Substitutions in a nanobody against ribosomal protein bL25

The target is large ribosomal subunit protein bL25 from the Parcubacteria group.

Target sequence: MLQLEVKPRDAEESNDALRGEGLMPAVFYGPKEKTTPIAVDARRFTHTWKEAGETTVITLTGVGEEKDTLIHDVQFHPVTGLPLHADFYVLEKGKKITINVPLSFIGAAPAEKEGHIIVKALHEIEIEVAPAQLPHDLPVDIAQLVNVGDHITAGNVKIPSSATLITDPEDIVVSVVEFKEEKVEAPAPVAGVAAEGAPAAAGAEAPAEGGESAGGKGKEEKKVEKKSE

Starting nanobody, numbered sequentially along the chain: EVQLVESGGRLVRTGGSLRLSCAASGDTFSIYVMGWFRQAPGKEREVVAEILLKRNVTWHADFVKGRFTISRDNAKNTVYLQMNSLKPEDTAVYYCAAMGPIPSSDGWNHWGQGTQVTVSS

Predicted complex (target, then binder):
Amino acid sequence: MLQLEVKPRDAEESNDALRGEGLMPAVFYGPKEKTTPIAVDARRFTHTWKEAGETTVITLTGVGEEKDTLIHDVQFHPVTGLPLHADFYVLEKGKKITINVPLSFIGAAPAEKEGHIIVKALHEIEIEVAPAQLPHDLPVDIAQLVNVGDHITAGNVKIPSSATLITDPEDIVVSVVEFKEEKVEAPAPVAGVAAEGAPAAAGAEAPAEGGESAGGKGKEEKKVEKKSE
Amino acid sequence: EVQLVESGGRLVRTGGSLRLSCAASGDTFSIYVMGWFRQAPGKEREVVAEILLKRNVTWHADFVKGRFTISRDNAKNTVYLQMNSLKPEDTAVYYCAAMGPIPSSDGWNHWGQGTQVTVSS
């Protein structure tokens, strides 16, 4: 349970003045909440945000009744990376939400050690869960991926017992595919019959645009010496 | 300011499906959350579903769970309510609502005019 002390602010206060005092402007809102501009210590927010991320409930204090919130948006300075503003969404008690939760792939797949490729098709799955039981991430152990064709589906991902999987349980989360050298059959798949695993779809083209910009010297002038004859 | 315009309401048979749309126009960058409400004749307005516009976080009321799905068009501030397995008790005027930066007592400070959904037996 993370707590963050905030204080109400006057909407007319300059954001730059607040930041000069070490405060970050923010706002909270929600279905039964008056939209309220607030200020929070910038360093405390940064530490709290690093611990909570976007999937942990933060309890705001200092604005009357405590408010359980989810960080809805954070704006960052493009150069320093420091947070400039945050939106907090106030959660109603007992209200389950549907949210994408990131997957954390753990372990080492034996198939990778044998030179095969692990394809991570999903990096998050959608679940319905009460905010108090919202996990920060969901571990997916890839040590069971041994052979080409092995896979883990969304239905195989362990989720809290109180949560409901919304992502199609048959969706592939991670799978093993055979590493194939790119002999990309230039043989224009003459009849398409050489399409083993539909190779024409993805691997036929190198990203060529980045490498061709080197023609800046299209007109290299040759030093011509006058020939004497 | 923000204006919300609902569309898609009509008469459908029990068991049928319908998709409502809510188009937001005006200063749409200032809205944070959108939702669907409904009000049947003689009843109080009730929330049906909500979606946070800056993240894919949604909520659906228990009485529509499994049947209705709120979603959005990522390219526009347009929100949809896909209604499946419709029942006569779903008959109501459906309203789109939004939360924005203007203070209000309950957060929902923008409302559409409503679109009628009628489910016949």

All structures and changes in binding described here are computed predictions, not measurements.

The first mutant combines Y32M in CDR1 with S104D in CDR3, and its predicted binding is much stronger than that of the starting design. The binder's Y32 rests against target Y29, while the more flexible methionine keeps that contact and also reaches target H72. Where S104 only grazes target E33 and K34, D104 lies against K34 and forms a backbone-to-backbone hydrogen bond with target T35. Elsewhere, the binder's M99 and P101 gain contact with target Y29, and P101 with target V27, while the binder's V33 leaves Y29 and its K54 loses a salt bridge to target D73. This mutant alone cannot show which substitution matters, and both are carried forward in the best design so far.

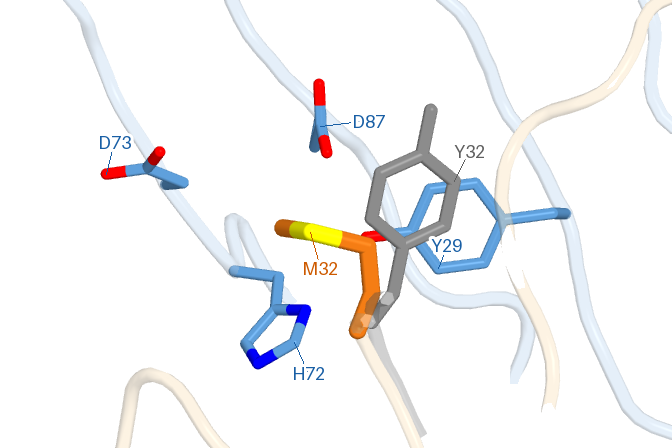
Y32M near target Y29, H72, D73 and D87, with the old side chain in gray, the new one in orange and target residues in blue. These views use one predicted model apiece and draw its polar contacts as dashes; a bond that most other predictions lack is treated as absent in the text.

T58I, in CDR2, leaves predicted binding about the same. Threonine and isoleucine make the same backbone hydrogen bond with target T98, and isoleucine adds some packing against that residue. The added contact appears to be worth little, so the binder keeps T58.

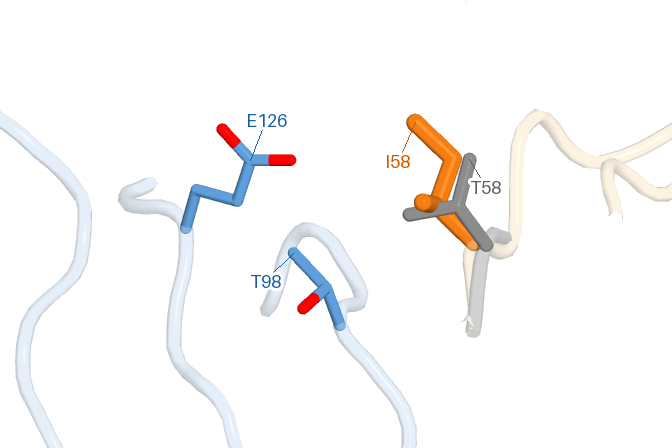
T58I with target T98 and E126.

The CDR3 substitution G100Q is computed to be favorable. The glycine only brushes target T35, and the glutamine has no consistent partner on the target. The binder's M99 also loses contact with target Y29, as does its P101 with target V27, so the contacts do not explain the gain. One possibility is that replacing a flexible glycine steadies the loop. Q100 joins M32 and D104 in the best design so far.

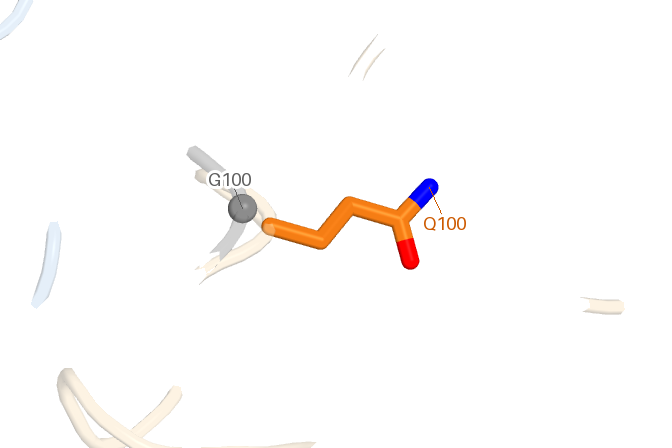
G100Q, with no target residue near enough to be drawn.

D104S restores the starting serine and makes no appreciable difference to predicted binding. Either residue bonds to the backbone of target T35 through its own backbone, which needs no particular side chain. The salt bridge from the binder's E50 to target K95 is lost without evident cost. Since the aspartate is dispensable here, Y32M probably accounts for most of the first mutant's gain. The best design so far retains D104.

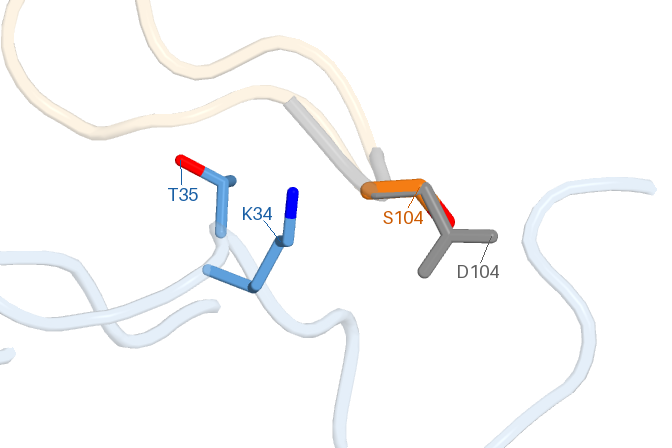
D104S beside target K34 and T35.

L52K, in CDR2, is predicted to destabilize the complex greatly. The leucine sits against the rings of target H72 and Y89. With lysine, the nanobody binds in a different modelled orientation, in which the new side chain touches target Y29 and forms a salt bridge with target D87. That charge pair apparently cannot replace the fit of a branched, nonpolar side chain against the rings, and the substitution is dropped.

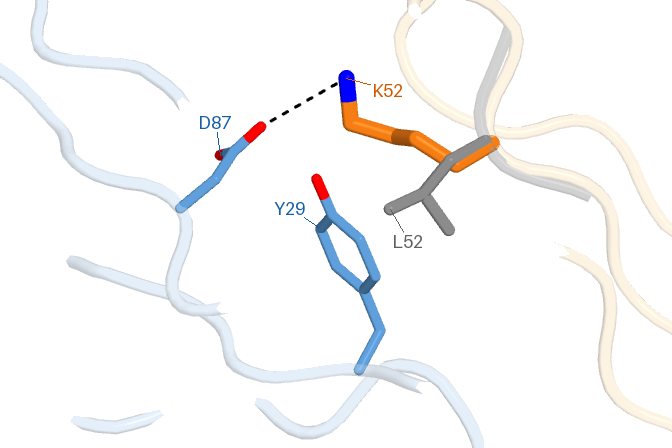
L52K with target Y29 and D87, the earlier binder superimposed on the mutant's pose.

With P103Q in CDR3, predicted binding is essentially unchanged. The proline contacts target A11 and P37, and the glutamine preserves both contacts while adding a hydrogen bond to the A11 backbone. The new bond may only repay the cost of taking an amide out of water or of giving up proline's rigidity. P103 stays.

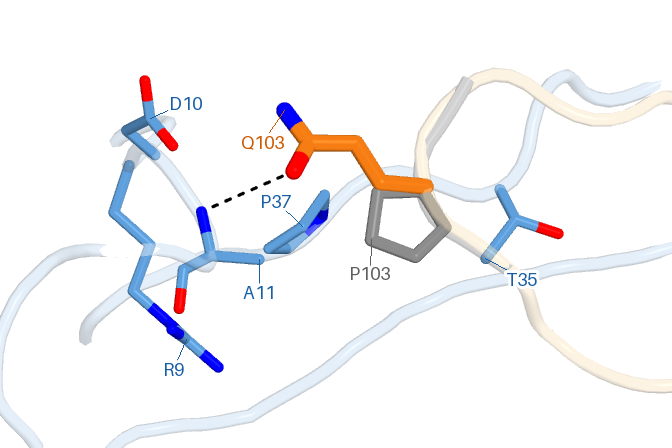
P103Q among target R9, D10, A11, T35 and P37.

Predicted binding is weaker with M99Y, also in CDR3. The methionine lies over G30 and P31 in a target loop. The tyrosine touches target Y29 and G30 and makes hydrogen bonds to the G30 backbone and to target T35, but no longer covers P31. A pliable nonpolar chain may suit this loop better than a rigid ring, even one that adds hydrogen bonds. M99 is kept.

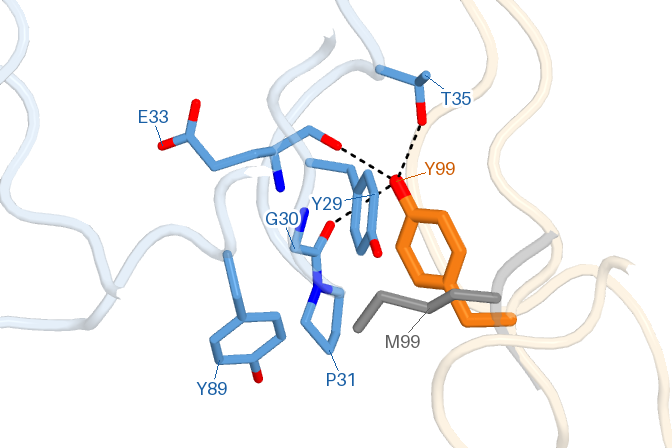
M99Y with target Y29, G30, P31, E33, T35 and Y89.

The CDR2 pair L52A and K54T is computed to be highly unfavorable. In the best design so far, L52 meets target H72 and Y89, while K54 lies along target H72 and D73 and hydrogen-bonds to H72 through its backbone. The mutant cannot be placed reliably on the target, so its contacts are unknown. Shortening both side chains plausibly strips the packing around H72, though their effects cannot be separated. Neither substitution is adopted.

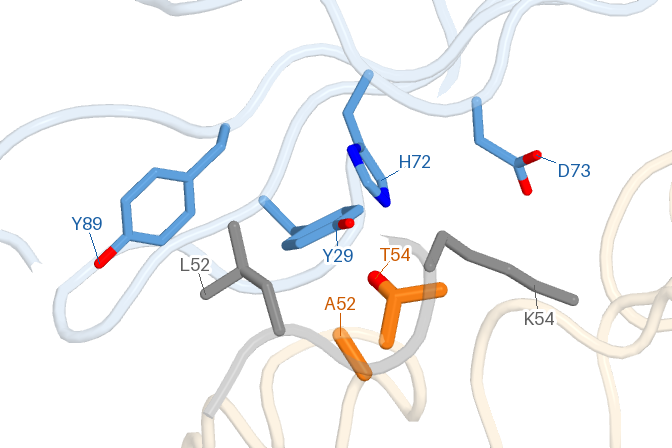
L52A and K54T with target Y29, H72, D73 and Y89.

Combining L52N in CDR2 with D106R in CDR3 makes predicted binding far weaker. No dependable binding geometry emerges, leaving only the old contacts to reason from. Asparagine is close to leucine in size but would bring a polar amide to target H72 and Y89. The binder's D106 forms a salt bridge with target K34, which arginine would turn into a meeting of positive charges. Either change could be responsible, and both are discarded.

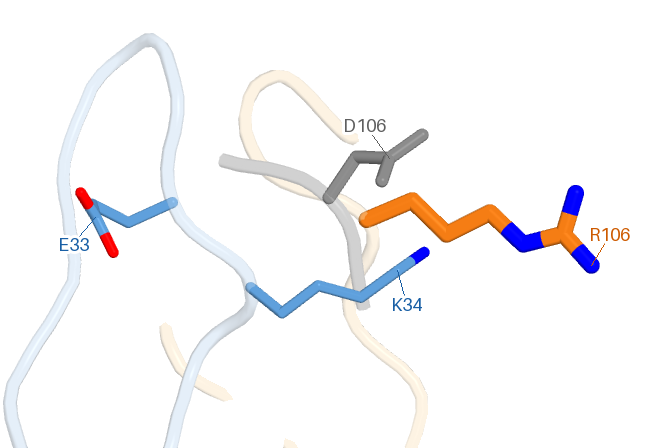
D106R near target E33 and K34, the mutant superimposed on the earlier design's pose.

A mutant carrying L52Y and P103A is predicted to destabilize the complex severely. The nanobody shifts on the target, and Y52 packs against target Y29 and D87, with a hydrogen bond to D87, in place of leucine's contacts with H72 and Y89. A103 gives up proline's contacts with target A11 and P37 and only skims target N15, D16 and R19. Tyrosine may be too bulky for the leucine's site, but a contribution from P103A cannot be excluded. The best design so far is unchanged.

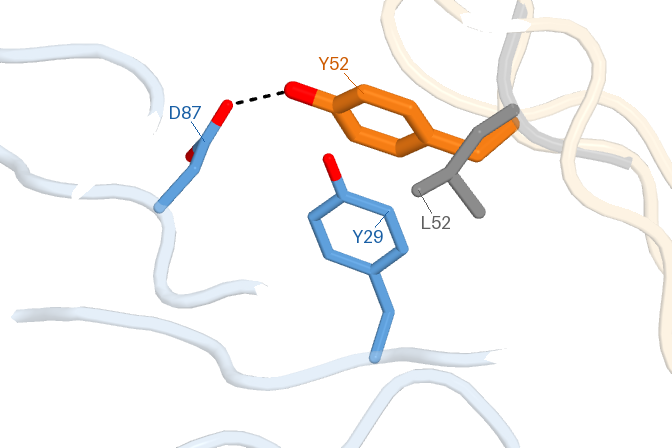
L52Y with target Y29 and D87, the earlier binder superimposed on the mutant's pose.

T58L is computed to be about neutral. Leucine maintains threonine's backbone hydrogen bond with target T98 and adds packing against it, as isoleucine does. This suggests that the position works mainly by pairing its backbone with the target strand. The substitution is not carried forward.

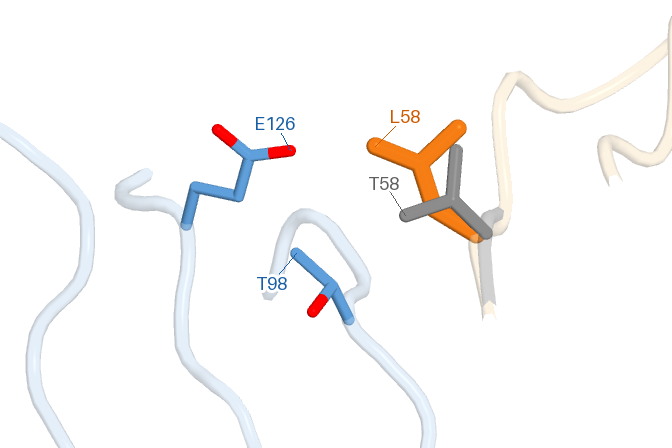
T58L with target T98 and E126.

T58I, now made in the design that contains Q100, again has no clear effect on predicted binding. The backbone bond to target T98 persists, and the isoleucine once more leans on that residue to no evident benefit. Threonine remains in place.

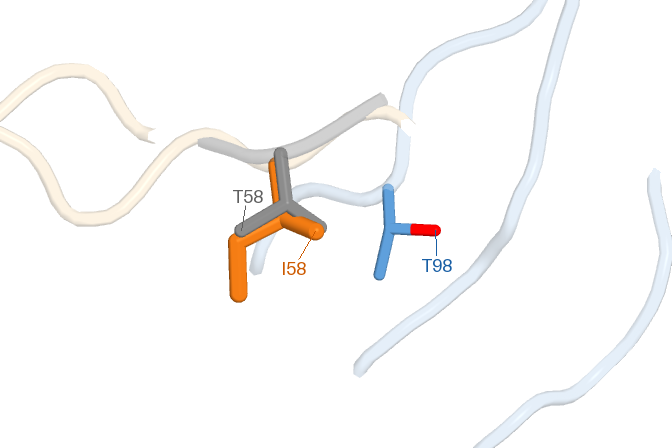
T58I beside target T98.

W108V, in CDR3, is computed to be unfavorable. The tryptophan rests on target P31, a common pairing of an aromatic ring with proline, whereas valine makes no lasting contact with the target. The salt bridge between the binder's E50 and target K95 also disappears. Because D104S loses that bridge without penalty, the missing contact with P31 is the likelier cause. W108 is retained.

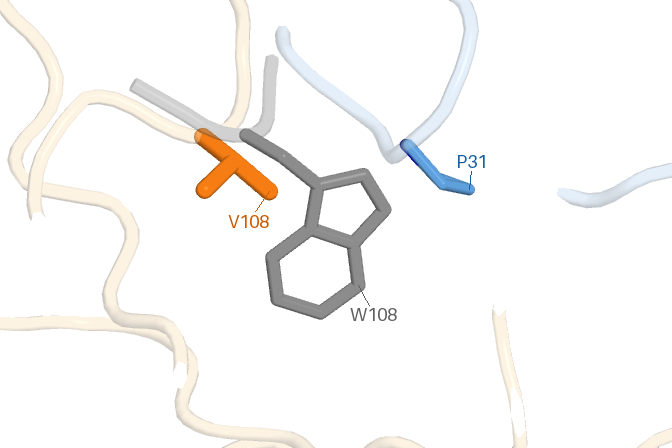
W108V next to target P31.

With E50F and K54Q together in CDR2, predicted binding is much weaker. The binder's E50, although close to the like-charged target E92, accepts a hydrogen bond from target Y89 and forms a salt bridge with target K95. Phenylalanine can replace neither interaction, and glutamine at position 54 removes a positive charge beside target D73. These explanations are tentative, since the mutant's position on the target is uncertain and neither substitution is tested alone. Both are set aside.

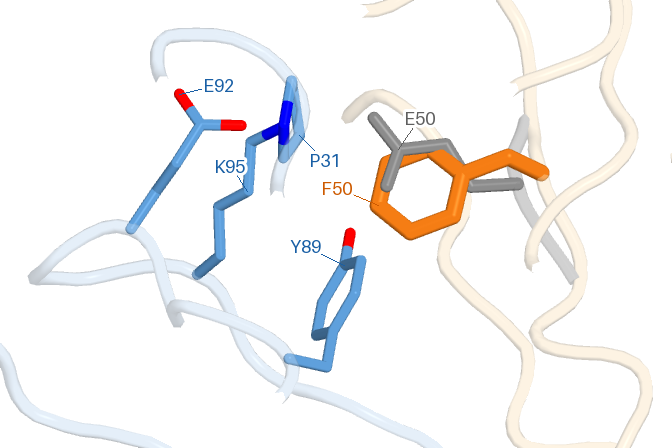
E50F with target P31, Y89, E92 and K95, the mutant superimposed on the earlier design's pose.

The best design overall carries Y32M, G100Q and S104D. Its interface is modelled with confidence, and its predicted binding is much stronger than that of the starting nanobody.

Final sequence: EVQLVESGGRLVRTGGSLRLSCAASGDTFSIMVMGWFRQAPGKEREVVAEILLKRNVTWHADFVKGRFTISRDNAKNTVYLQMNSLKPEDTAVYYCAAMQPIPDSDGWNHWGQGTQVTVSS

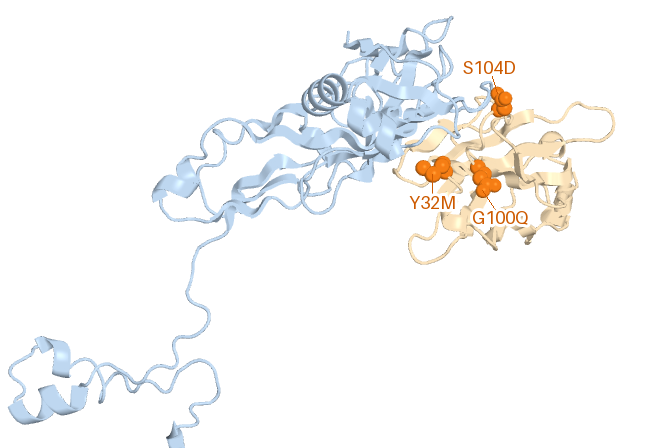
The final complex, with the target in pale blue, the binder in pale orange and the side chains changed by Y32M, G100Q and S104D as orange spheres.

Against this target, the predictions favor medium-sized nonpolar side chains on the patch formed by target Y29, H72 and Y89: methionine at binder position 32 and, most clearly, leucine at 52. They also favor covering target P31 with the binder's M99 and W108, and glutamine over glycine at position 100. Around this core, the best design places acidic E50 and D106 opposite target K95 and K34, and basic K54 beside target D73, although the evidence for these charges comes only from double mutants. Binder positions 58 and 104 bond through the backbone and tolerate the side chains tried, and position 103 accepts glutamine.

The predictions argue against a charge at position 52, and probably against small, polar or bulky aromatic residues there too. They likewise disfavor tyrosine at 99 and shrinking W108 to valine. Here, an added hydrogen bond or salt bridge is not predicted to make up for the loss of well-fitted nonpolar packing.